The surface this binder covers is a patch of helices and loops on a diguanylate cyclase from an unclassified Pseudoalteromonas. The patch mixes charged and polar side chains with a few hydrophobic ones, and the sequence shown may be just one domain of the protein.

Target sequence: MNRHGFHQSVNKLDDKSGFLLIADINNFKSINDRFGHNIGDKVLHRVAQTLKEQVRGSDIVARYVGEKFVIFFPSQDSDQLKLISHRLICSVSALDFSDLNENLTQVTISVGLDKGSVEANHFELLYEKADTLLYKAKSSGKNQFIMGHLERVTV

Starting binder, an 81-residue miniprotein: NKLKKRIFREFLKFFLKYLKAFKKYVKKNPEKITEEERKDDIEFHKTHRKMMKEKAKEGDSPILQEVIKNLEEAIELLENL

The predicted pose of the binder on its target:
Amino acid sequence: MNRHGFHQSVNKLDDKSGFLLIADINNFKSINDRFGHNIGDKVLHRVAQTLKEQVRGSDIVARYVGEKFVIFFPSQDSDQLKLISHRLICSVSALDFSDLNENLTQVTISVGLDKGSVEANHFELLYEKADTLLYKAKSSGKNQFIMGHLERVTV
Amino acid sequence: NKLKKRIFREFLKFFLKYLKAFKKYVKKNPEKITEEERKDDIEFHKTHRKMMKEKAKEGDSPILQEVIKNLEEAIELLENL
Repeated sequence: MNRHGFHQSVNKLDDKSGFLLIADINNFKSINDRFGHNIGDKVLHRVAQTLKEQVRGSDIVARYVGEKFVIFFPSQDSDQLKLISHRLICSVSALDFSDLNENLTQVTISVGLDKGSVEANHFELLYEKADTLLYKAKSSGKNQFIMGHLERVTV
Repeated sequence: NKLKKRIFREFLKFFLKYLKAFKKYVKKNPEKITEEERKDDIEFHKTHRKMMKEKAKEGDSPILQEVIKNLEEAIELLENL
């Protein structure tokens, strides 16, 4: 599913509150530089299939831009989303690409996610929040997720 | 090769942490797991159990057996909800 299809799907929802997750393939430029665009496209396809297999029918998955994937979860349970985020990262890291090239030993993703609304007038803010958290996951070592605290300080 | 074996070992450590957290979540929150989620989670863990048992035929290890044990426990927990 592409960016347009993602927005069509979320616009059909009665409740547009939930979690927005942005996933990005680590070192994807290096994969293209080392192995070529054809292998890079196959990597994108397999990562997309893996992410789709790890979510539920109510979850909306799209390849949004380049090597970025966006997932909307209509769930309010942050502990559940931590488990799902962990599972997504784990499942991508376990993919075997040796059939494409023996030197393509591992592909990983980094993840940012935050709670909010995917309503048209709120989506850009939620996207920017999740994307900021994604950037922090990348700069903190990659191959991890960072979830926003969503609420104000709790004690 | 050595690099591939190291990558797999690090994956197993990471996956084991996930499995332990997953079991704890299900035990604490059985009411929050819908029937659709239960079926999807059973399929996920069964698929990975099959993969890990096949990997064990290629080269077993204590951590791989611990992962398999935790996969089996997660499946049993979900099936008994």

Every structure here is computed, and every verdict on binding is a prediction from a modeled interface, not a measurement. Each round edits the best design so far and is compared with it. At first that is the starting binder, which has no reliably predicted position on the target.

Round 1 makes K17N+Y18Q, and computed binding goes down. Both edits put neutral amides on the binder's first helix, one replacing a positive charge and the other an aromatic ring. Neither version docks convincingly, so contacts cannot explain the drop, and the starting design stays.

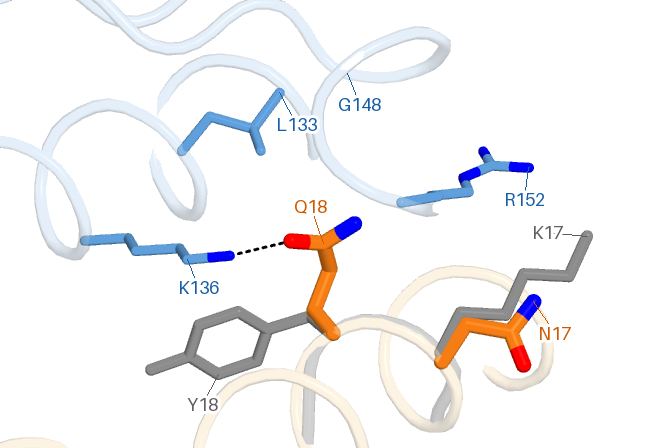
K17N+Y18Q near target Leu133, Lys136 and Arg152, with the old binder laid onto the new pose, old side chains in gray, new ones in orange and target residues in blue. Here and below, any dashes link polar atoms that lie close in one sampled model; the description keeps to bonds found in a majority of the models.

Round 2 tries F11M, which is about level by the score. A flexible hydrophobic chain replaces a rigid ring on the first helix, but the binder's placement remains uncertain. Phe11 is kept.

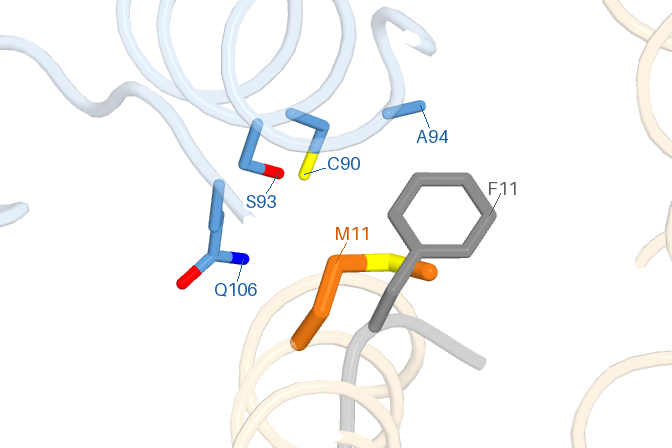
F11M beside target Cys90, Ser93, Ala94 and Gln106.

In round 3, F11I+K17D is predicted to bind worse. The first helix trades a ring for a branched side chain and has one charge reversed. There is still no dependable pose to show which change matters, and both are dropped.

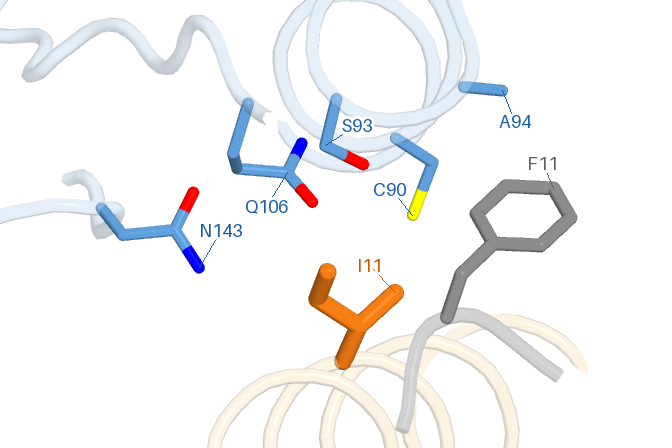
F11I with target Cys90, Ser93, Ala94 and Gln106.

Round 4 brings Y25F, and the result is inferior by the score. This first-helix edit removes only a hydroxyl group. That hints at a use for the hydroxyl, though without a settled pose no partner can be named. Tyr25 stays.

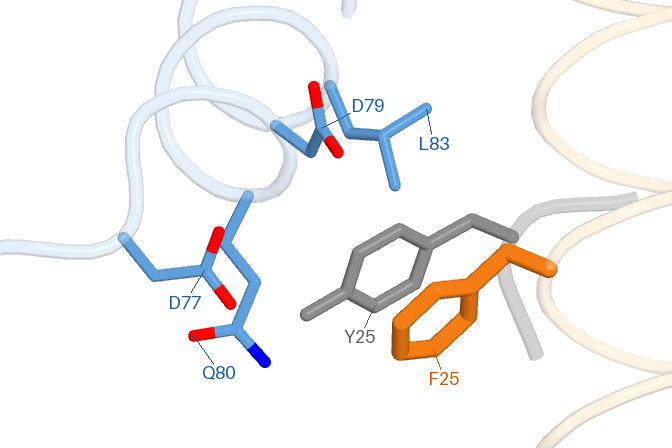
Y25F near target Asp77, Asp79, Gln80 and Leu83.

Round 5 pairs F14N+E36R, and computed binding goes up dramatically. The binder now has a well-defined place on the target. On its first helix, Asn14 makes a backbone hydrogen bond to target His86. On its second, Arg36 hydrogen bonds to the backbone of target Gly57 and rests against Ser58.

A smaller residue at 14 may let the helix sit closer, and arginine can donate hydrogen bonds where glutamate cannot, but the two effects are not separated. Both edits go into the new best design so far.

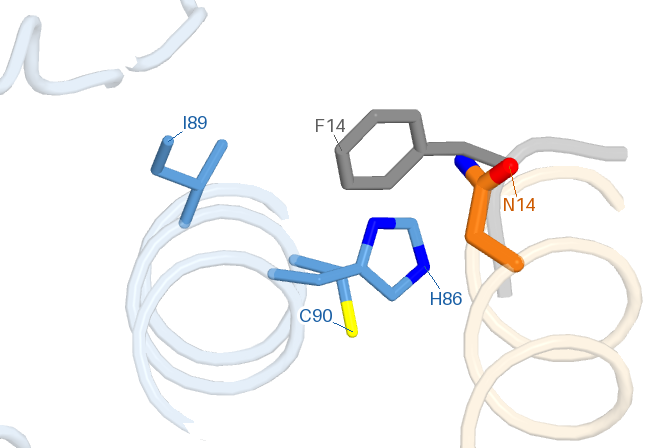
F14N beside target His86, Ile89 and Cys90.

Round 6 tests Y25M, which is predicted to diminish binding sharply. The binder's Tyr25 hydrogen bonds to target Asp77 and Gln80 while lying against those two, Asp79 and Leu83. Methionine keeps only the packing on Gln80 and Leu83, and the salt bridge from binder Lys32 to target Asp77 disappears too. Together with Y25F, this suggests that the polar edge of the patch needs tyrosine's hydroxyl as well as its bulk. The edit is discarded.

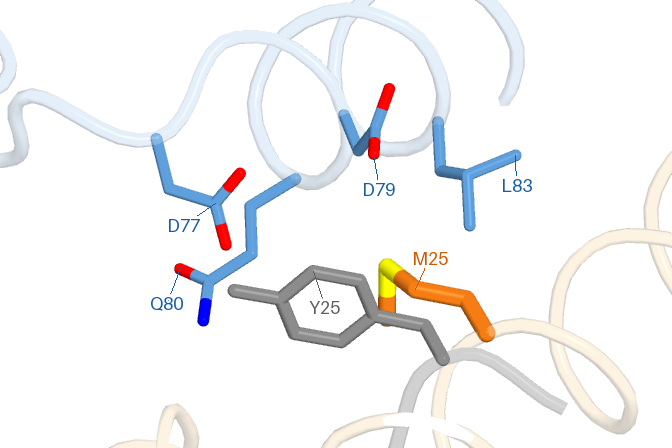
Y25M with target Asp77, Asp79, Gln80 and Leu83.

With I7F+Y18W in round 7, the design is far inferior by the score. Beforehand, binder Ile7 sits against target Gln106, and binder Tyr18 lies across target Leu83 and Arg87, hydrogen bonding to the arginine. With both side chains enlarged, the binder no longer docks reliably. Crowding or the missing hydroxyl could be responsible, and neither edit is kept.

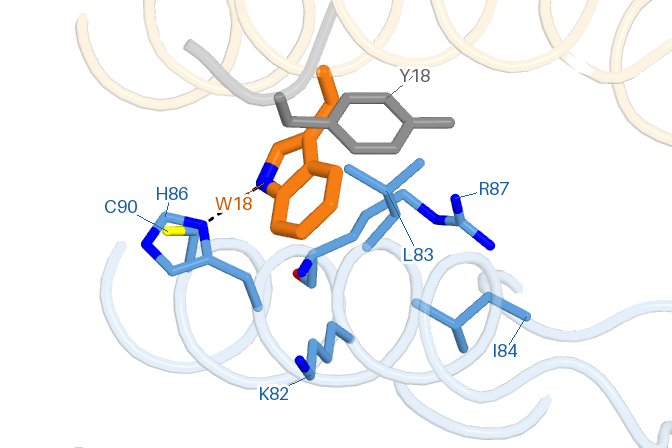
Y18W among target Leu83, His86, Arg87 and Cys90.

Round 8 combines I7V+A21L+H48R, and computed binding falls a long way. On the binder's first helix, Val7 still meets target Gln106, while Leu21 only grazes target Leu83 and His86. On the second helix, His48's hydrogen bond to target Gln54 gives way to one from Arg48 to target Ser91.

The larger damage appears elsewhere: binder Asn14, Tyr25 and Asp41 lose their polar links to target His86, Gln80 and Arg56, respectively. The longer side chains may nudge the whole binder out of place. All three edits are set aside.

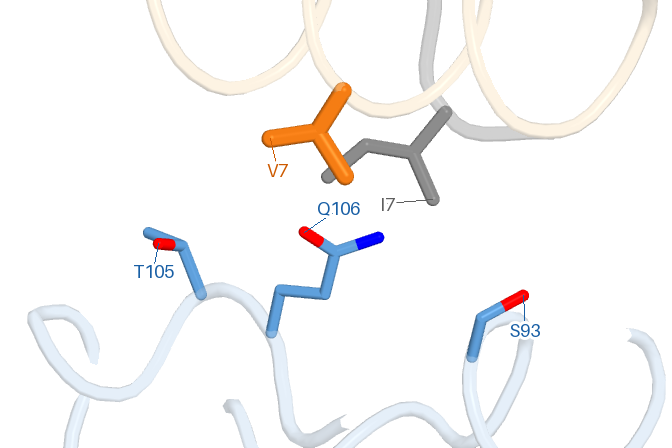
I7V next to target Ser93, Thr105 and Gln106.

Round 9 makes D40N+F44N on the second helix, and the variant is predicted to bind much worse. Binder Asp40 touches target Arg56 and hydrogen bonds to the Gly57 backbone, while binder Phe44 packs against target Gln54 and Arg87. After the edits, the pose becomes uncertain. Losing a negative charge and a broad ring beside two arginines plausibly costs both attraction and packing, so the original residues remain.

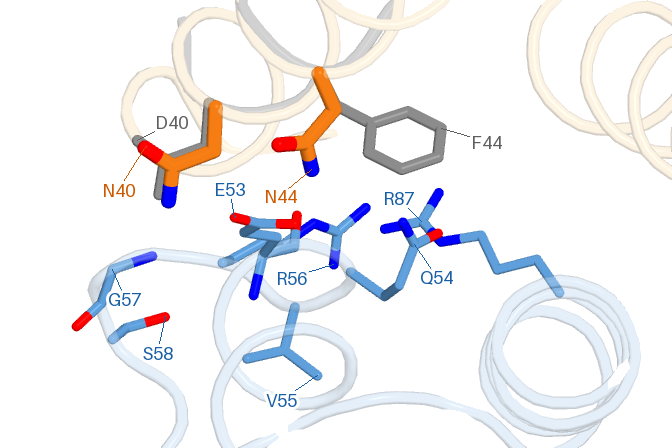
D40N+F44N laid onto the earlier pose, near target Gln54, Arg56, Gly57 and Arg87.

Round 10 tries L19I, and computed binding goes down. Neither side chain at this first-helix position makes lasting contact with the target. Binder Phe11 and Asn14 gain packing on target Ser91 and Cys90, respectively, while binder Ile7 leaves target Gln106. These shifts do not clearly explain the loss, although isoleucine is generally less comfortable in a helix than leucine. Leu19 stays.

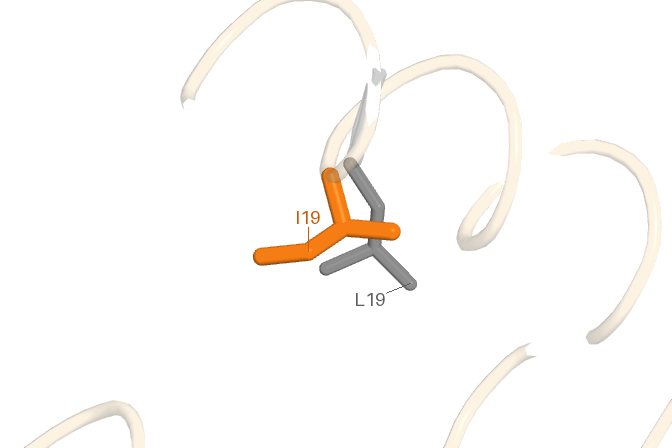
L19I, with no target residue close enough to be drawn.

Round 11 introduces K4R, which is predicted to boost binding. Near the start of the first helix, Lys4 forms a salt bridge with target Asp96. Arginine instead packs against Asp96 and hydrogen bonds to the backbone of target Ala94, Leu95 and Thr105, and binder Phe11 gains contact with target Ser91. Arginine's flat tip can donate to several backbone carbonyls at once, which probably suits this junction of helix and loops. Arg4 joins the best design so far.

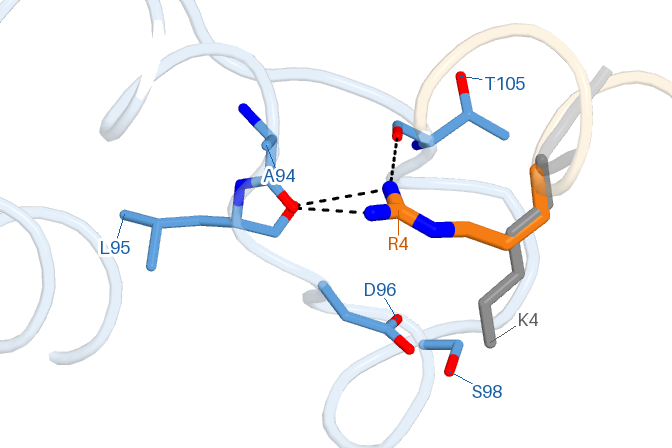
K4R with target Ala94, Leu95, Asp96 and Thr105.

In round 12, N14M+F15V is far inferior by the score. Binder Asn14 packs on target Cys90 and has its backbone hydrogen bond to His86. Methionine spreads over His86, Arg87 and Cys90, but that bond is gone. Next door, Phe15 only brushes target Cys90, whereas valine packs on Arg87.

Other contacts along the first helix are reshuffled, and binder Tyr18 loses its hydrogen bond to target Arg87. The added packing seems a poor trade for those polar links, and the pair is dropped.

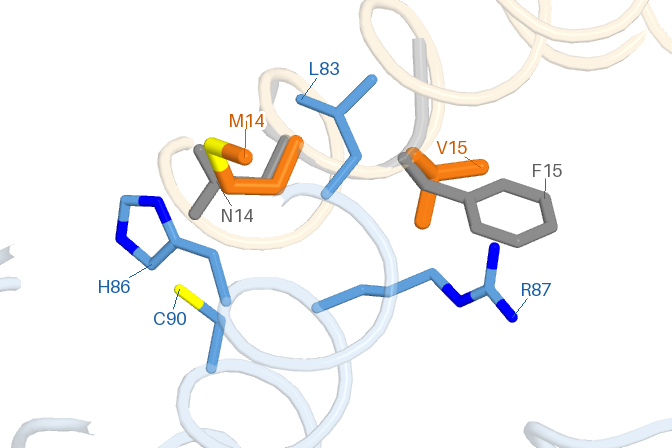
N14M+F15V near target Leu83, His86, Arg87 and Cys90, with the old binder laid onto the new pose.

Round 13 tests H45F, and computed binding drops steeply. His45, on the binder's second helix, makes only glancing contact with target Arg87, yet with phenylalanine there the binder has no dependable pose. So light a contact does not account for so large a loss. Histidine's polar ring may help support the binder's own structure, and it is retained.

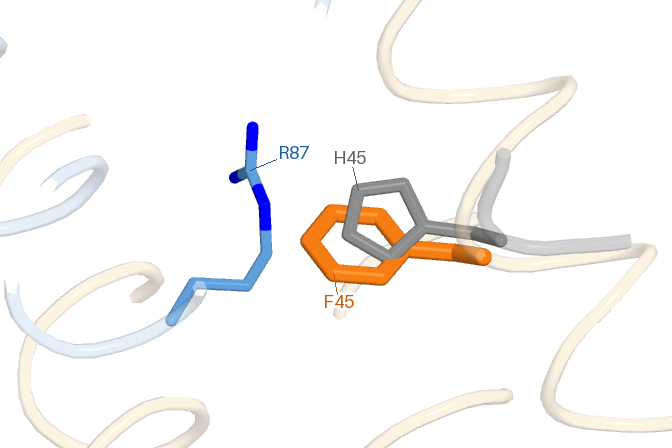
H45F beside target Arg87.

Round 14 makes L3K+K17P+H48F, and this design is predicted to bind better. On the second helix, His48's hydrogen bond to target Gln54 is exchanged for Phe48 packing on target Ala94, a natural hydrophobic pairing. On the first, Lys3 only skims target Thr105, where leucine packed, and Pro17 grazes target His86 just as lysine did.

Binder Phe15 now packs on target Cys90, and binder Tyr18 on His86. Binder Arg4 gives up its packing on target Asp96 and its bonds to the Ala94 and Thr105 backbones, reaching the Glu102 backbone instead. Proline often bends a helix and might contribute to this rearrangement, but no single edit can be credited. All three are carried forward.

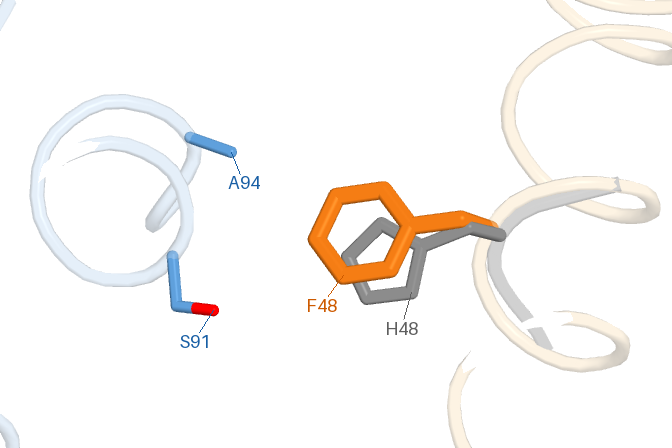
H48F near target Ser91 and Ala94, with the old binder laid onto the new pose.

Round 15 applies Y18V+D41L+F44L, which is predicted to diminish binding severely. All three original binder residues meet target Arg87: Tyr18 by packing and a hydrogen bond, Phe44 by packing, and Asp41 by a salt bridge, with another to target Arg56. Aliphatic replacements offer neither the rings nor the polar groups, which likely explains why the pose is no longer trustworthy. None is adopted.

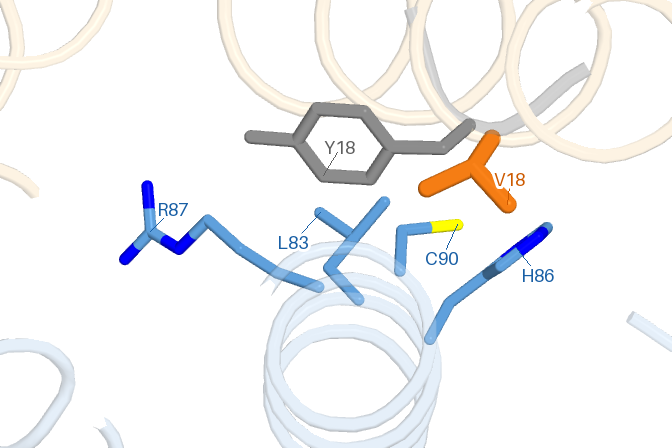
Y18V laid onto the earlier pose, with target Leu83, His86, Arg87 and Cys90.

For N14S+D41A in round 16, computed binding goes down. Binder Ser14 keeps the backbone hydrogen bond to target His86 and adds another bond to that residue. Ala41, however, cannot form aspartate's salt bridges to target Arg56 and Arg87, and binder Tyr18 loses its hydrogen bond to Arg87. The missing charge is the likelier cause, though it is not tested alone. Asn14 and Asp41 remain.

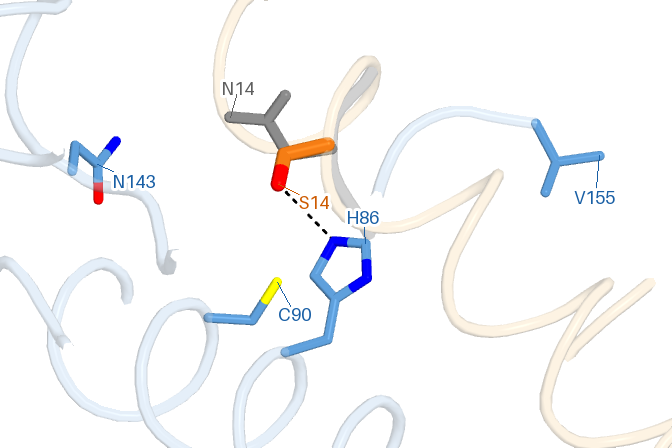
N14S beside target His86, Cys90, Asn143 and Val155.

Round 17 combines K20L+E43R+H45F, and the variant is inferior by the score. Binder position 20, on the first helix, and position 43, on the second, have no persistent target contact before or after. Phe45 loses histidine's faint touch on target Arg87. The contacts explain little, but both designs carrying H45F have fared worse than their parents. These edits are left out.

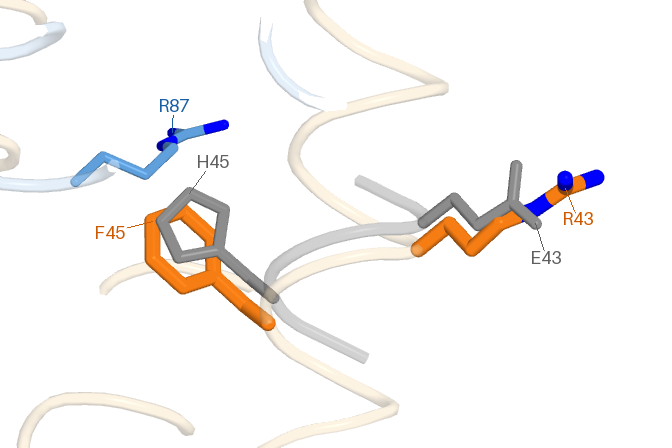
E43R+H45F near target Arg87.

The best design overall is the one from round 14, carrying L3K+K4R+F14N+K17P+E36R+H48F. It has a confidently modeled interface and is predicted to bind far better than the start.

Final sequence: NKKRKRIFREFLKNFLPYLKAFKKYVKKNPEKITERERKDDIEFHKTFRKMMKEKAKEGDSPILQEVIKNLEEAIELLENL

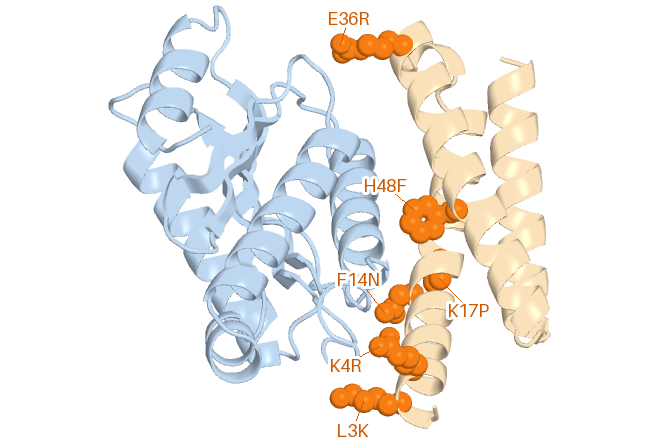
The whole final complex, with the target in pale blue, the binder in pale orange and side chains that differ from the start as orange spheres.

For this target, the predictions favor a binder that lays aromatic rings along the helix running from Leu83 to Ala94. Binder Phe22 covers target Leu83, Phe15 covers Cys90, Phe11 spans Cys90 and Ala94, and Phe48 adds to the cover on Ala94. Binder position 14, facing target His86, appears to suit a small polar residue such as asparagine.

The target's arginines call for rings and negative charge. Binder Tyr18 and Phe44 pack on target Arg87, with the tyrosine also hydrogen bonding to it. Binder Asp41 pairs with both Arg87 and Arg56, and binder Glu37 with Arg56. At one end of the site, the predictions favor binder Tyr25, hydroxyl included, and Lys32 against target Asp77. At the other, they favor binder Arg4 reaching the target's loop backbone, with Ile7 against target Gln106.

The changes they disfavor include removing the hydroxyl at binder position 25, putting phenylalanine at 45, and even the mild swap to isoleucine at 19. Designs that neutralize Asp41 or replace Tyr18 or Phe44 also fare worse in the predictions, although those edits are only ever seen in combination with others.